The target was the bacterial CRISPR type III-B/RAMP module-associated protein Cmr5.

Target sequence: MQQTMEQRRAAHAWRKAQEGVQQHGKDYVNDAKGLPALIMNSGLMQVMAFLEGKGGRHETLAAHLRDWLHQVQGTPVGFEPFMQHLLKAEPREFQAITAESFAWLRWLRQMAPAVKKGGS

Starting minibinder sequence: NSNDEDDIELEGMRQEVQSLAGQIKRMLIGLHKKGKMSASEAIEIMKLVAKAMILALDAEDPDEGEEAVEAIEEIFEEVEEAVEAAQ

Predicted structure:
């Protein structure tokens, strides 16, 4: 039996939400809720640079997203090689990476608060 | 004067920073694809852009917001000069 792509997104997001909430509590939940709007308004490159600059829990969230993108699109997991990849990407690939980020984050922003409630 | 007027002004400054950040990103991608800027240089500039975005989001009053606007305007001018030099 093969999982659908939505099932794969949900399963990965659930695991990362567990890690993020365990490490950072409600701060991870809040960051995950706001991330899609930041990407929509500023673009994926700016948001990755933003999360890297803030560090700590923000970089944890950025790394979780890059881990998902690596598994499904083969992009690098590290900040600098990921940014180098985006700098070279054709517009269609850049758009595909951004769209997949939104698809995964739709699950993460729902999973993170569910994990927090389940763990209390 | 009220906090409502400050909040409106701050949001305008945040929107300006976001607009300039997008323009800088597009210029950096173009310069790099043309071979006029290394990936390392482009990434370092994006980090400076992110710092300005953090300043804008963390600002509590228009004076702090203006610091963010000034930071990103300086970056924009420098990158725009690099684009003009590359033509």
């Amino acid at each position: 039996m093969q999982q659908t792509m939505e099932q794969r997104r949900a399963a990965h997001a659930w695991r990362k939400a567990q890690e993020g909430v365990q490490q950072h509590g409600k701060d991870y939940v809040n960051d995950a809720k706001g991330l899609p709007a930041l990407i929509m308004n500023s673009g994926l490159m700016q948001v990755m640079a933003f999360l890297e600059g803030k560090g700590g829990r923000h970089e944890t969230l950025a790394a979780h997203l890059r881990d998902w993108l690596h598994q499904v699109q083969g992009t690098p997991v590290g900040f600098e090689p990921f940014m180098q990849h985006l700098l070279k990407a054709e517009p269609r690939e850049f758009q595909a990476i951004t769209a997949e980020s939104f698809a995964w984050l739709r699950w993460l922003r729902q999973m993170a608060p569910a994990v927090k409630k389940g763990g209390s | 004067n009220s906090n409502d007027e400050d909040d409106i002004e701050l949001e305008g400054m945040r929107q300006e920073v976001q607009s300039l950040a997008g323009q800088i990103k597009r210029m950096l991608i173009g310069l790099h694809k043309k071979g006029k800027m290394s990936a390392s240089e482009a990434i370092e500039i994006m980090k400076l852009v992110a710092k300005a975005m953090i300043l804008a989001l963390d600002a509590e009053d228009p004076d702090e917001g203006e610091e963010a606007v000034e930071a990103i305007e300086e970056i924009f001018e420098e990158v725009e000069e690099a684009v003009e030099a590359a033509q």

All structures and binding outcomes described here were predicted by a computer model, not measured.

## Variant 1: M46Q and L57F

The replacements M46Q and L57F, both in the binder's second helix, left predicted affinity essentially unchanged. One added polarity and the other an aromatic ring, but neither this variant nor the starting design could be placed reliably on the target, so there were no contacts to compare. The starting design remained the running best.

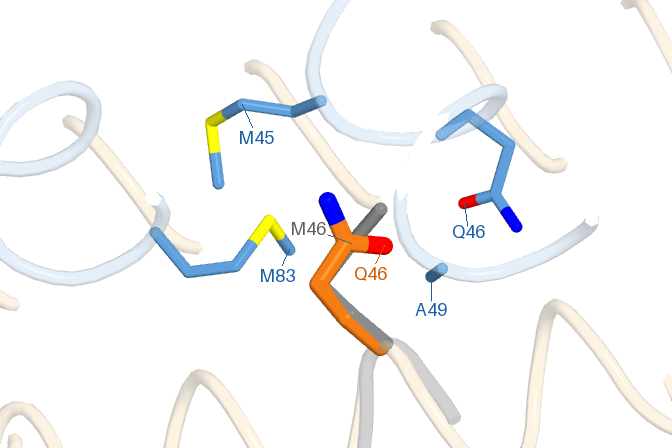
Binder replacement M46Q, with the old side chain in gray, the new one in orange, and target M45, Q46, A49 and M83 in blue. Only one of the repeated predictions is pictured each time, with dashes for its possible hydrogen bonds; the text goes by what most predictions agree on, which may be fewer bonds.

## Variant 2: Q18Y

Q18Y, in the binder's first helix, was predicted to diminish binding. A flexible amide gave way to a bulky aromatic side chain. With the binding mode uncertain both before and after, no contact could account for the decline.

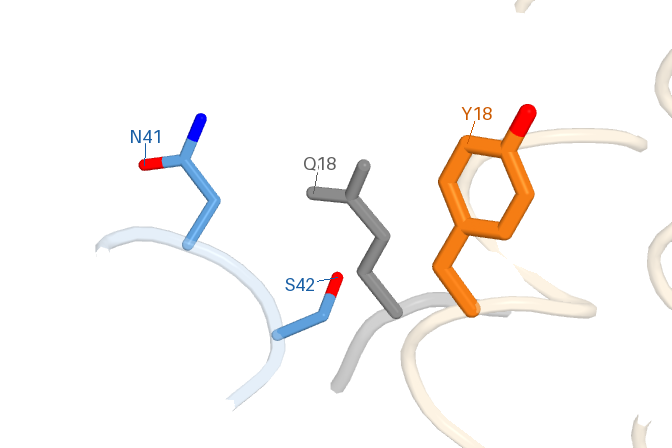
Binder replacement Q18Y beside target N41 and S42.

## Variant 3: I45T and M46F

With I45T and M46F in its second helix, the binder far outperformed the starting design in silico and became the running best. It now took up a well-defined position on the target. Binder F46 lay against target M45, Q46 and M83 and made a backbone hydrogen bond with target Q46, while binder T45 made no consistent contact.

An aromatic ring suits the pliable, nonpolar surface that methionines offer, which made F46 the likelier contributor. The replacements were not tested separately, however, and both were carried forward.

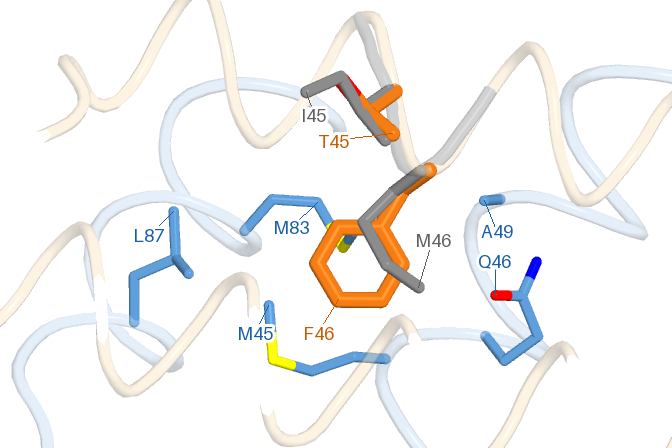
Binder replacements I45T and M46F with target M45, Q46, A49, M83 and L87.

## Variant 4: I29R and K33Q

Predicted affinity was much lower after I29R and K33Q in the first helix. In the running best, binder I29 rested on target M45, and binder K33 formed a hydrogen bond to the backbone of target A89. The variant had no dependable binding mode. A charge beside the methionine or a shorter reach toward the backbone could each have been responsible.

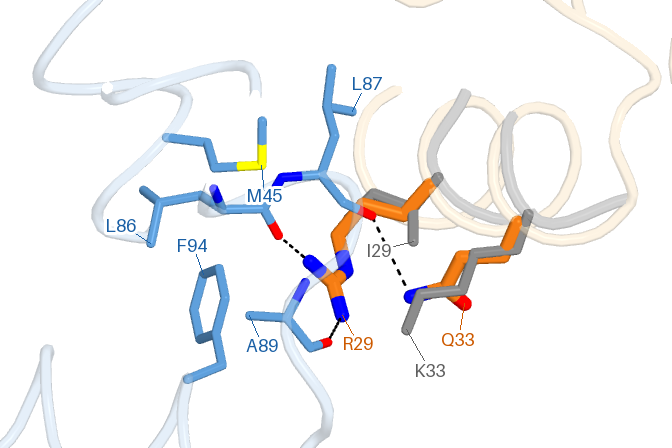
Binder replacements I29R and K33Q near target M45, L87, A89 and F94.

## Variant 5: Q18M and F46I

Combining Q18M in the first helix with F46I in the second lowered predicted affinity. Binder Q18 had formed a hydrogen bond to target S42, whereas M18 found no lasting partner. Binder I46 still met target M83 but lacked the phenylalanine's contacts with target M45 and Q46. Either loss may have mattered, and a new salt bridge between binder D58 and target K54 apparently did not compensate.

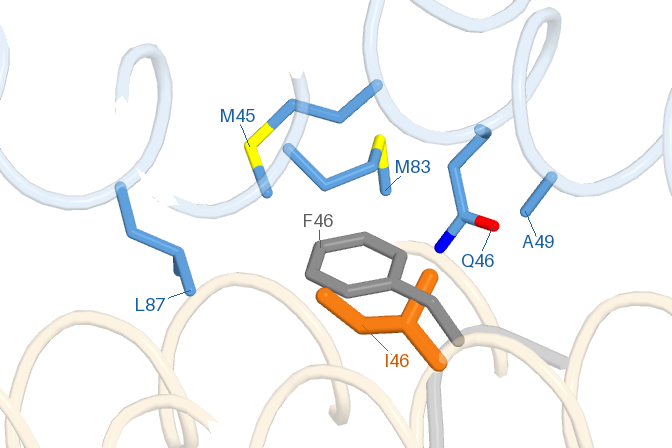
Binder replacement F46I among target M45, Q46, A49, M83 and L87.

## Variant 6: I54V

The second-helix variant I54V underperformed the running best in silico. Binder I54 had touched target F50, G53 and K54, and valine, smaller by one carbon, reached only F50 and K54. Since both side chains are nonpolar and branched, the cost probably came from covering less of this patch.

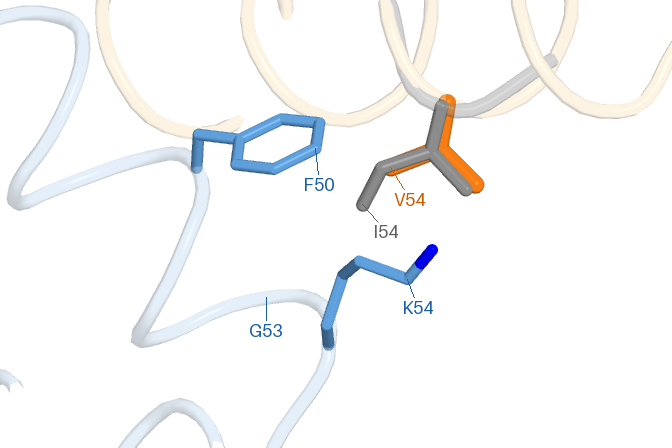
Binder replacement I54V with target F50, G53 and K54.

## Variant 7: I43Y

I43Y, in the second helix, was predicted to diminish binding sharply. Binder I43 had nestled among target F79, M83 and L87, and with tyrosine there the binder could no longer be positioned with confidence. This hydrophobic cluster may have had neither room for the long ring nor a partner for its hydroxyl group.

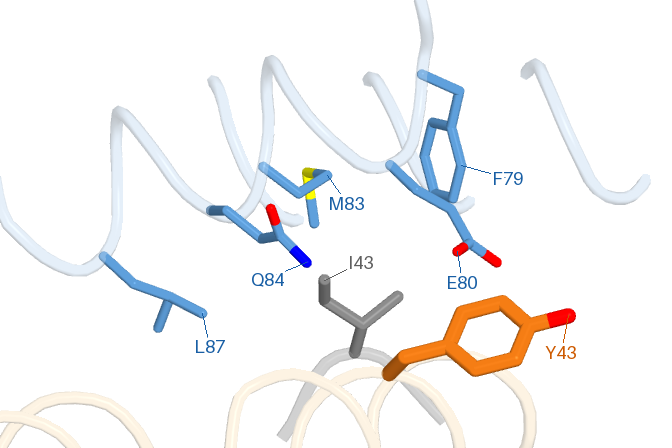
Binder replacement I43Y, laid onto the earlier design's pose, with target F79, E80, M83, Q84 and L87.

## Variant 8: K47N

One turn further along that helix, K47N gave far lower predicted affinity. Binder K47 had used both parts of a lysine, leaning on target F79 and forming a salt bridge with target E80. Short, neutral asparagine is poorly suited to either role. Because the variant had no reliable placement, the relative importance of packing and charge remained unclear.

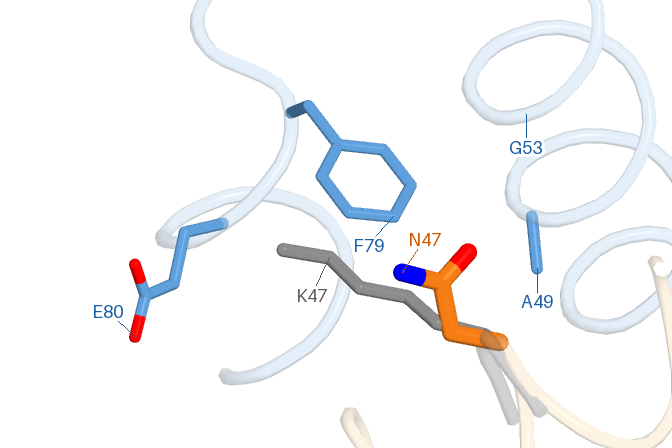
Binder replacement K47N near target A49, G53, F79 and E80.

## Variant 9: Q18A and H32S

A variant carrying Q18A and H32S, both in the first helix, underperformed by a wide margin in silico. The replacements removed the binder amide that bonded to target S42 and the binder ring that lay on target L87, and no convincing complex emerged. Trimming both may have loosened the helix at widely separated points, though their individual effects could not be told apart.

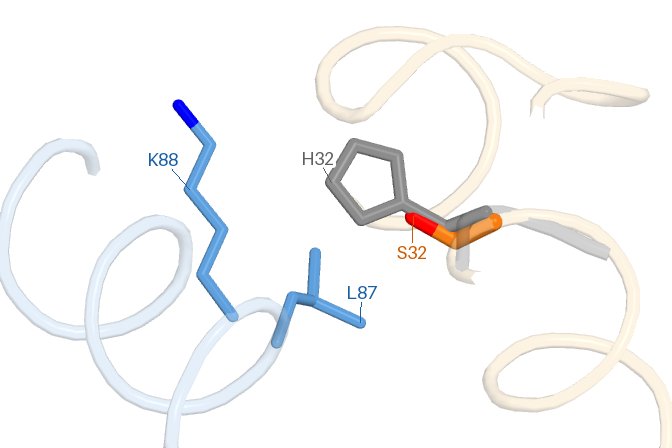
Binder replacement H32S beside target L87 and K88.

## Variant 10: L57W

Predicted affinity fell steeply with L57W in the second helix. Binder L57 had sat against the ring of target F50, but the tryptophan variant had no settled position on the target. Tryptophan can pack well with phenylalanine, so the difficulty was more plausibly its size or shape at this particular spot.

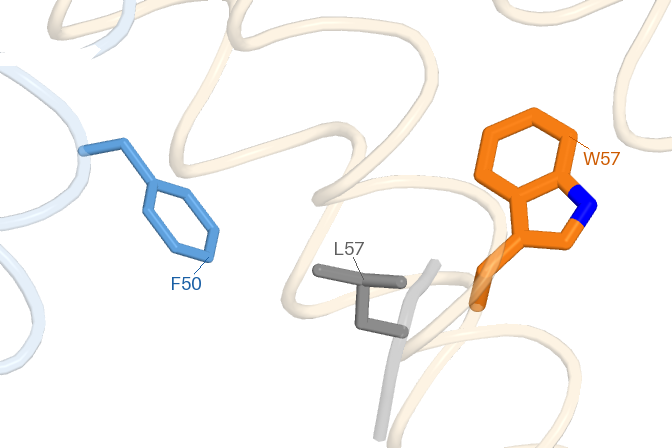
Binder replacement L57W, superimposed on the earlier design's pose, with target F50.

## Variant 11: H32M

The first-helix replacement H32M was predicted to diminish binding greatly. Binder H32 had contacted target L87, and with methionine the whole arrangement became uncertain. A nonpolar chain would ordinarily be a reasonable neighbor for leucine, so the contact alone did not explain the result.

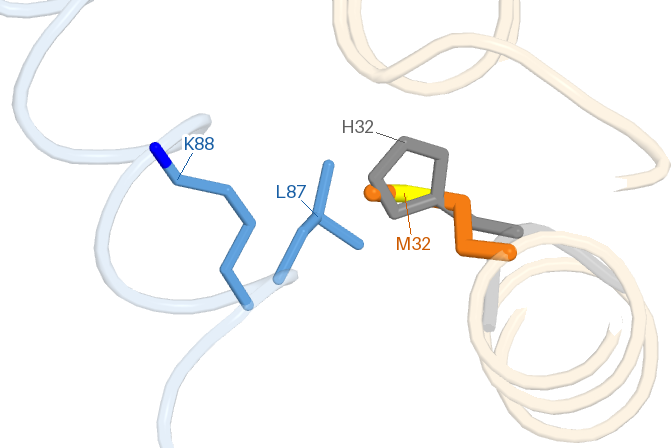
Binder replacement H32M next to target L87 and K88.

## Variant 12: A39L and F46M

Together, A39L and F46M in the second helix made predicted affinity much lower. Binder A39 had fitted against target Q84, and binder F46 had spanned target M45, Q46 and M83. Like the starting design, which also had methionine at position 46, the variant lacked a clear binding mode. That was consistent with a need for the ring, although crowding by the new leucine was also possible.

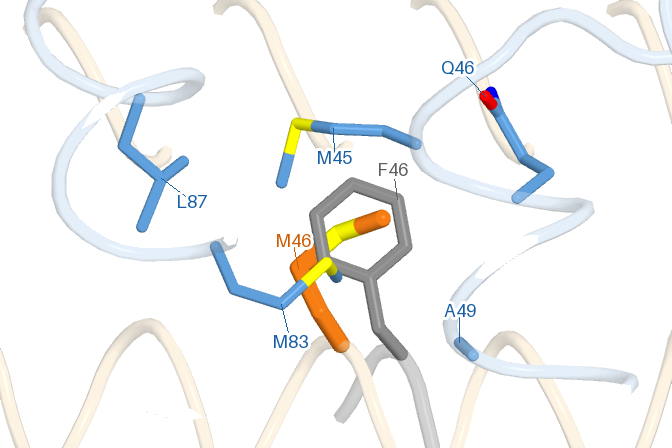
Binder replacement F46M with target M45, Q46, A49, M83 and L87.

## Variant 13: A50V

A50V, midway along the second helix, heavily underperformed the running best in silico. The methyl group of binder A50 had been tucked against target A49 and F50, and the valine variant could not be placed reliably. The helices probably approached too closely here to admit a branched side chain.

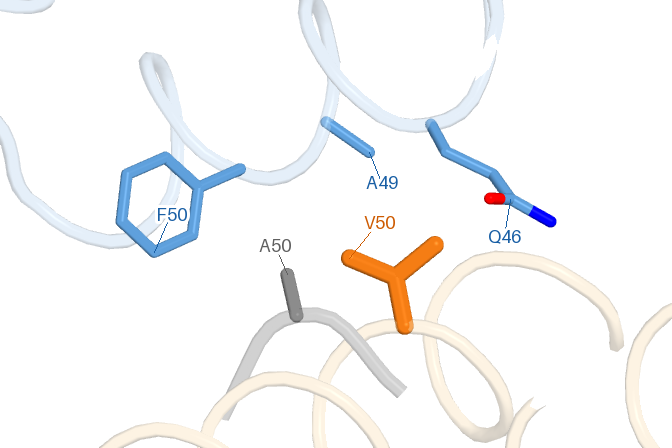
Binder replacement A50V facing target Q46, A49 and F50.

## Variant 14: I54W

I54W, in the second helix, was predicted to boost binding and was carried into the running best. Where isoleucine had touched target F50, G53 and K54, binder W54 lay across F50, K54 and H58 and formed a hydrogen bond to the backbone of F50. Tryptophan offers a broad face and a ring NH, and its advantage agreed with the earlier cost of valine: this patch seemed to reward coverage.

Elsewhere, binder D58 gained a salt bridge with target K54, while binder K47 lost its bridge with target E80, suggesting that the latter pairing was dispensable.

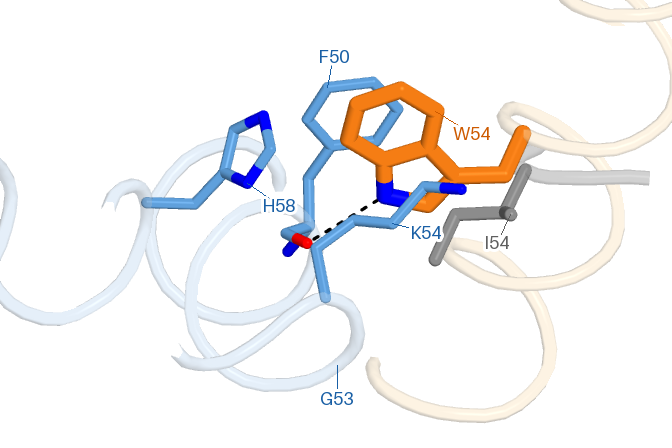
Binder replacement I54W with target F50, G53, K54 and H58.

## Variant 15: A50G

Predicted affinity was lower with A50G in the second helix. Binder A50 had sat snugly on target A49 and F50, whereas glycine only grazed target Q46 and F50. Removing the methyl group probably left a gap, and glycine also tends to destabilize helices. Taken with A50V, this pointed to a space about the size of alanine.

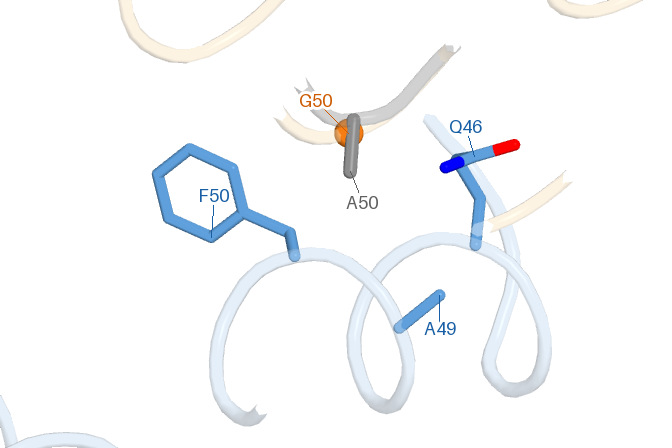
Binder replacement A50G opposite target Q46, A49 and F50.

## Variant 16: Q18T

In the first helix, Q18T underperformed in silico. Binder Q18 had rested against target N41, with hydrogen bonds to that residue's backbone and to target S42. Threonine merely brushed S42, and the salt bridge between binder D58 and target K54 also disappeared. Although polar, threonine seemed too short to do the work of glutamine.

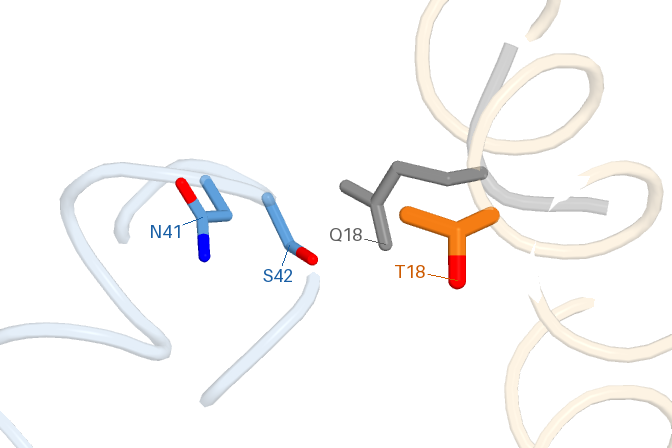
Binder replacement Q18T beside target N41 and S42.

## Variant 17: A50G and W54I

The second-helix pair A50G and W54I was predicted to diminish binding severely. It removed both the methyl group against target A49 and F50 and the indole across target F50, K54 and H58, leaving no trustworthy complex. A50G alone had cost less, so tryptophan may have been helping the interface tolerate the glycine.

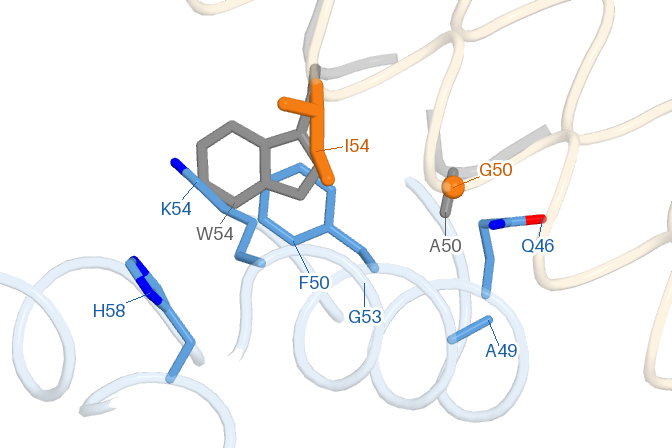
Binder replacements A50G and W54I with target Q46, A49, F50, G53, K54 and H58.

## Variant 18: K25E

With K25E in the first helix, predicted affinity was much higher, and the variant became the running best. Binder K25 had only skimmed target S42 and G43. E25 settled against target G43 and M45 and formed hydrogen bonds to the backbone of target M45 and Q46.

These target residues lay at the start of a helix, where free backbone NH groups and a partial positive charge typically favor a carboxylate over lysine. Glutamate therefore probably acted as a cap for the target helix. Binder Q18 also adjusted, exchanging its bond to the backbone of target N41 for another hydrogen bond to that residue, and gaining contact with target L38 and a backbone hydrogen bond with target S42.

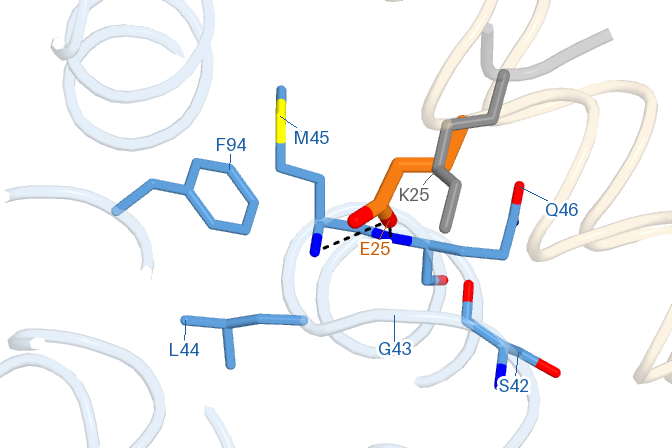
Binder replacement K25E near target S42, G43, L44, M45 and Q46.

## Variant 19: H32V

H32V, in the first helix, made no appreciable difference to predicted affinity, and the running best kept its histidine. Binder V32 contacted target L87 just as H32 had. Since valine was tolerated and methionine was not, shape may have mattered more here than hydrophobicity or histidine's polar groups.

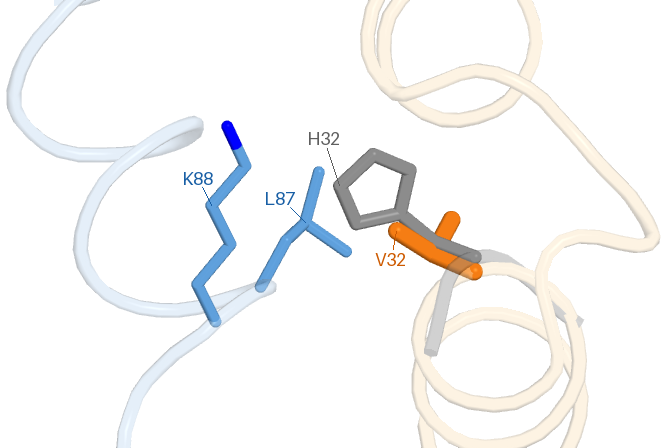
Binder replacement H32V alongside target L87 and K88.

## The overall best design

Variant 18 was the overall best. It carried I45T, M46F, I54W and K25E, and its predicted affinity was far higher than that of the starting design.

Final sequence: NSNDEDDIELEGMRQEVQSLAGQIERMLIGLHKKGKMSASEAIETFKLVAKAMWLALDAEDPDEGEEAVEAIEEIFEEVEEAVEAAQ

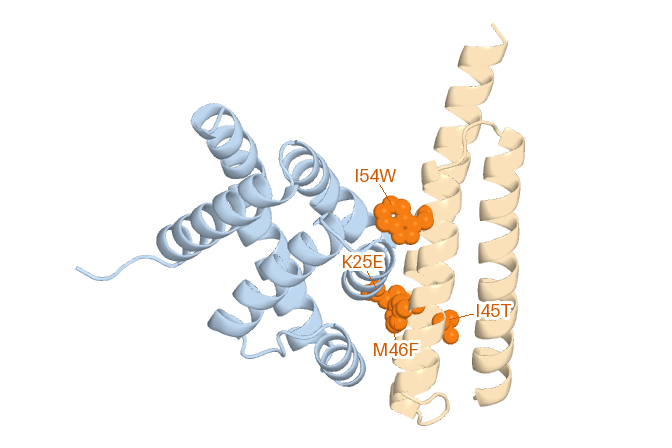
The whole final complex, with the target in pale blue, the binder in pale orange and side chains that differ from the start as orange spheres.

## What the predictions favored

The predictions favored two binder helices covering a largely hydrophobic face of Cmr5. On the second helix, the preferred side chains were an aliphatic I43 against target F79 and M83, a long K47 against F79, a small A50 against A49 and F50, and a broad aromatic W54 across F50 and K54. Binder F46 lay between target M45 and M83, though its contribution was never isolated. Binder A42, V49 and M53 added packing but were not varied.

On the first helix, the model preferred an acidic E25 at the backbone of target M45 and Q46, and a long, polar Q18 reaching target N41 and S42. Histidine or valine at binder position 32 served against target L87. Nonpolar binder I29 covered target M45 and F94, and binder K33 reached the backbone of target A89, although these two were only replaced together.

The predictions argued against extra bulk at binder positions 43, 50 and 57, shorter side chains at 18, 47 and 54, glycine at 50, methionine at 32 and lysine at 25. Overall, they favored side chains sized to each hydrophobic patch, together with a carboxylate facing the start of the target helix.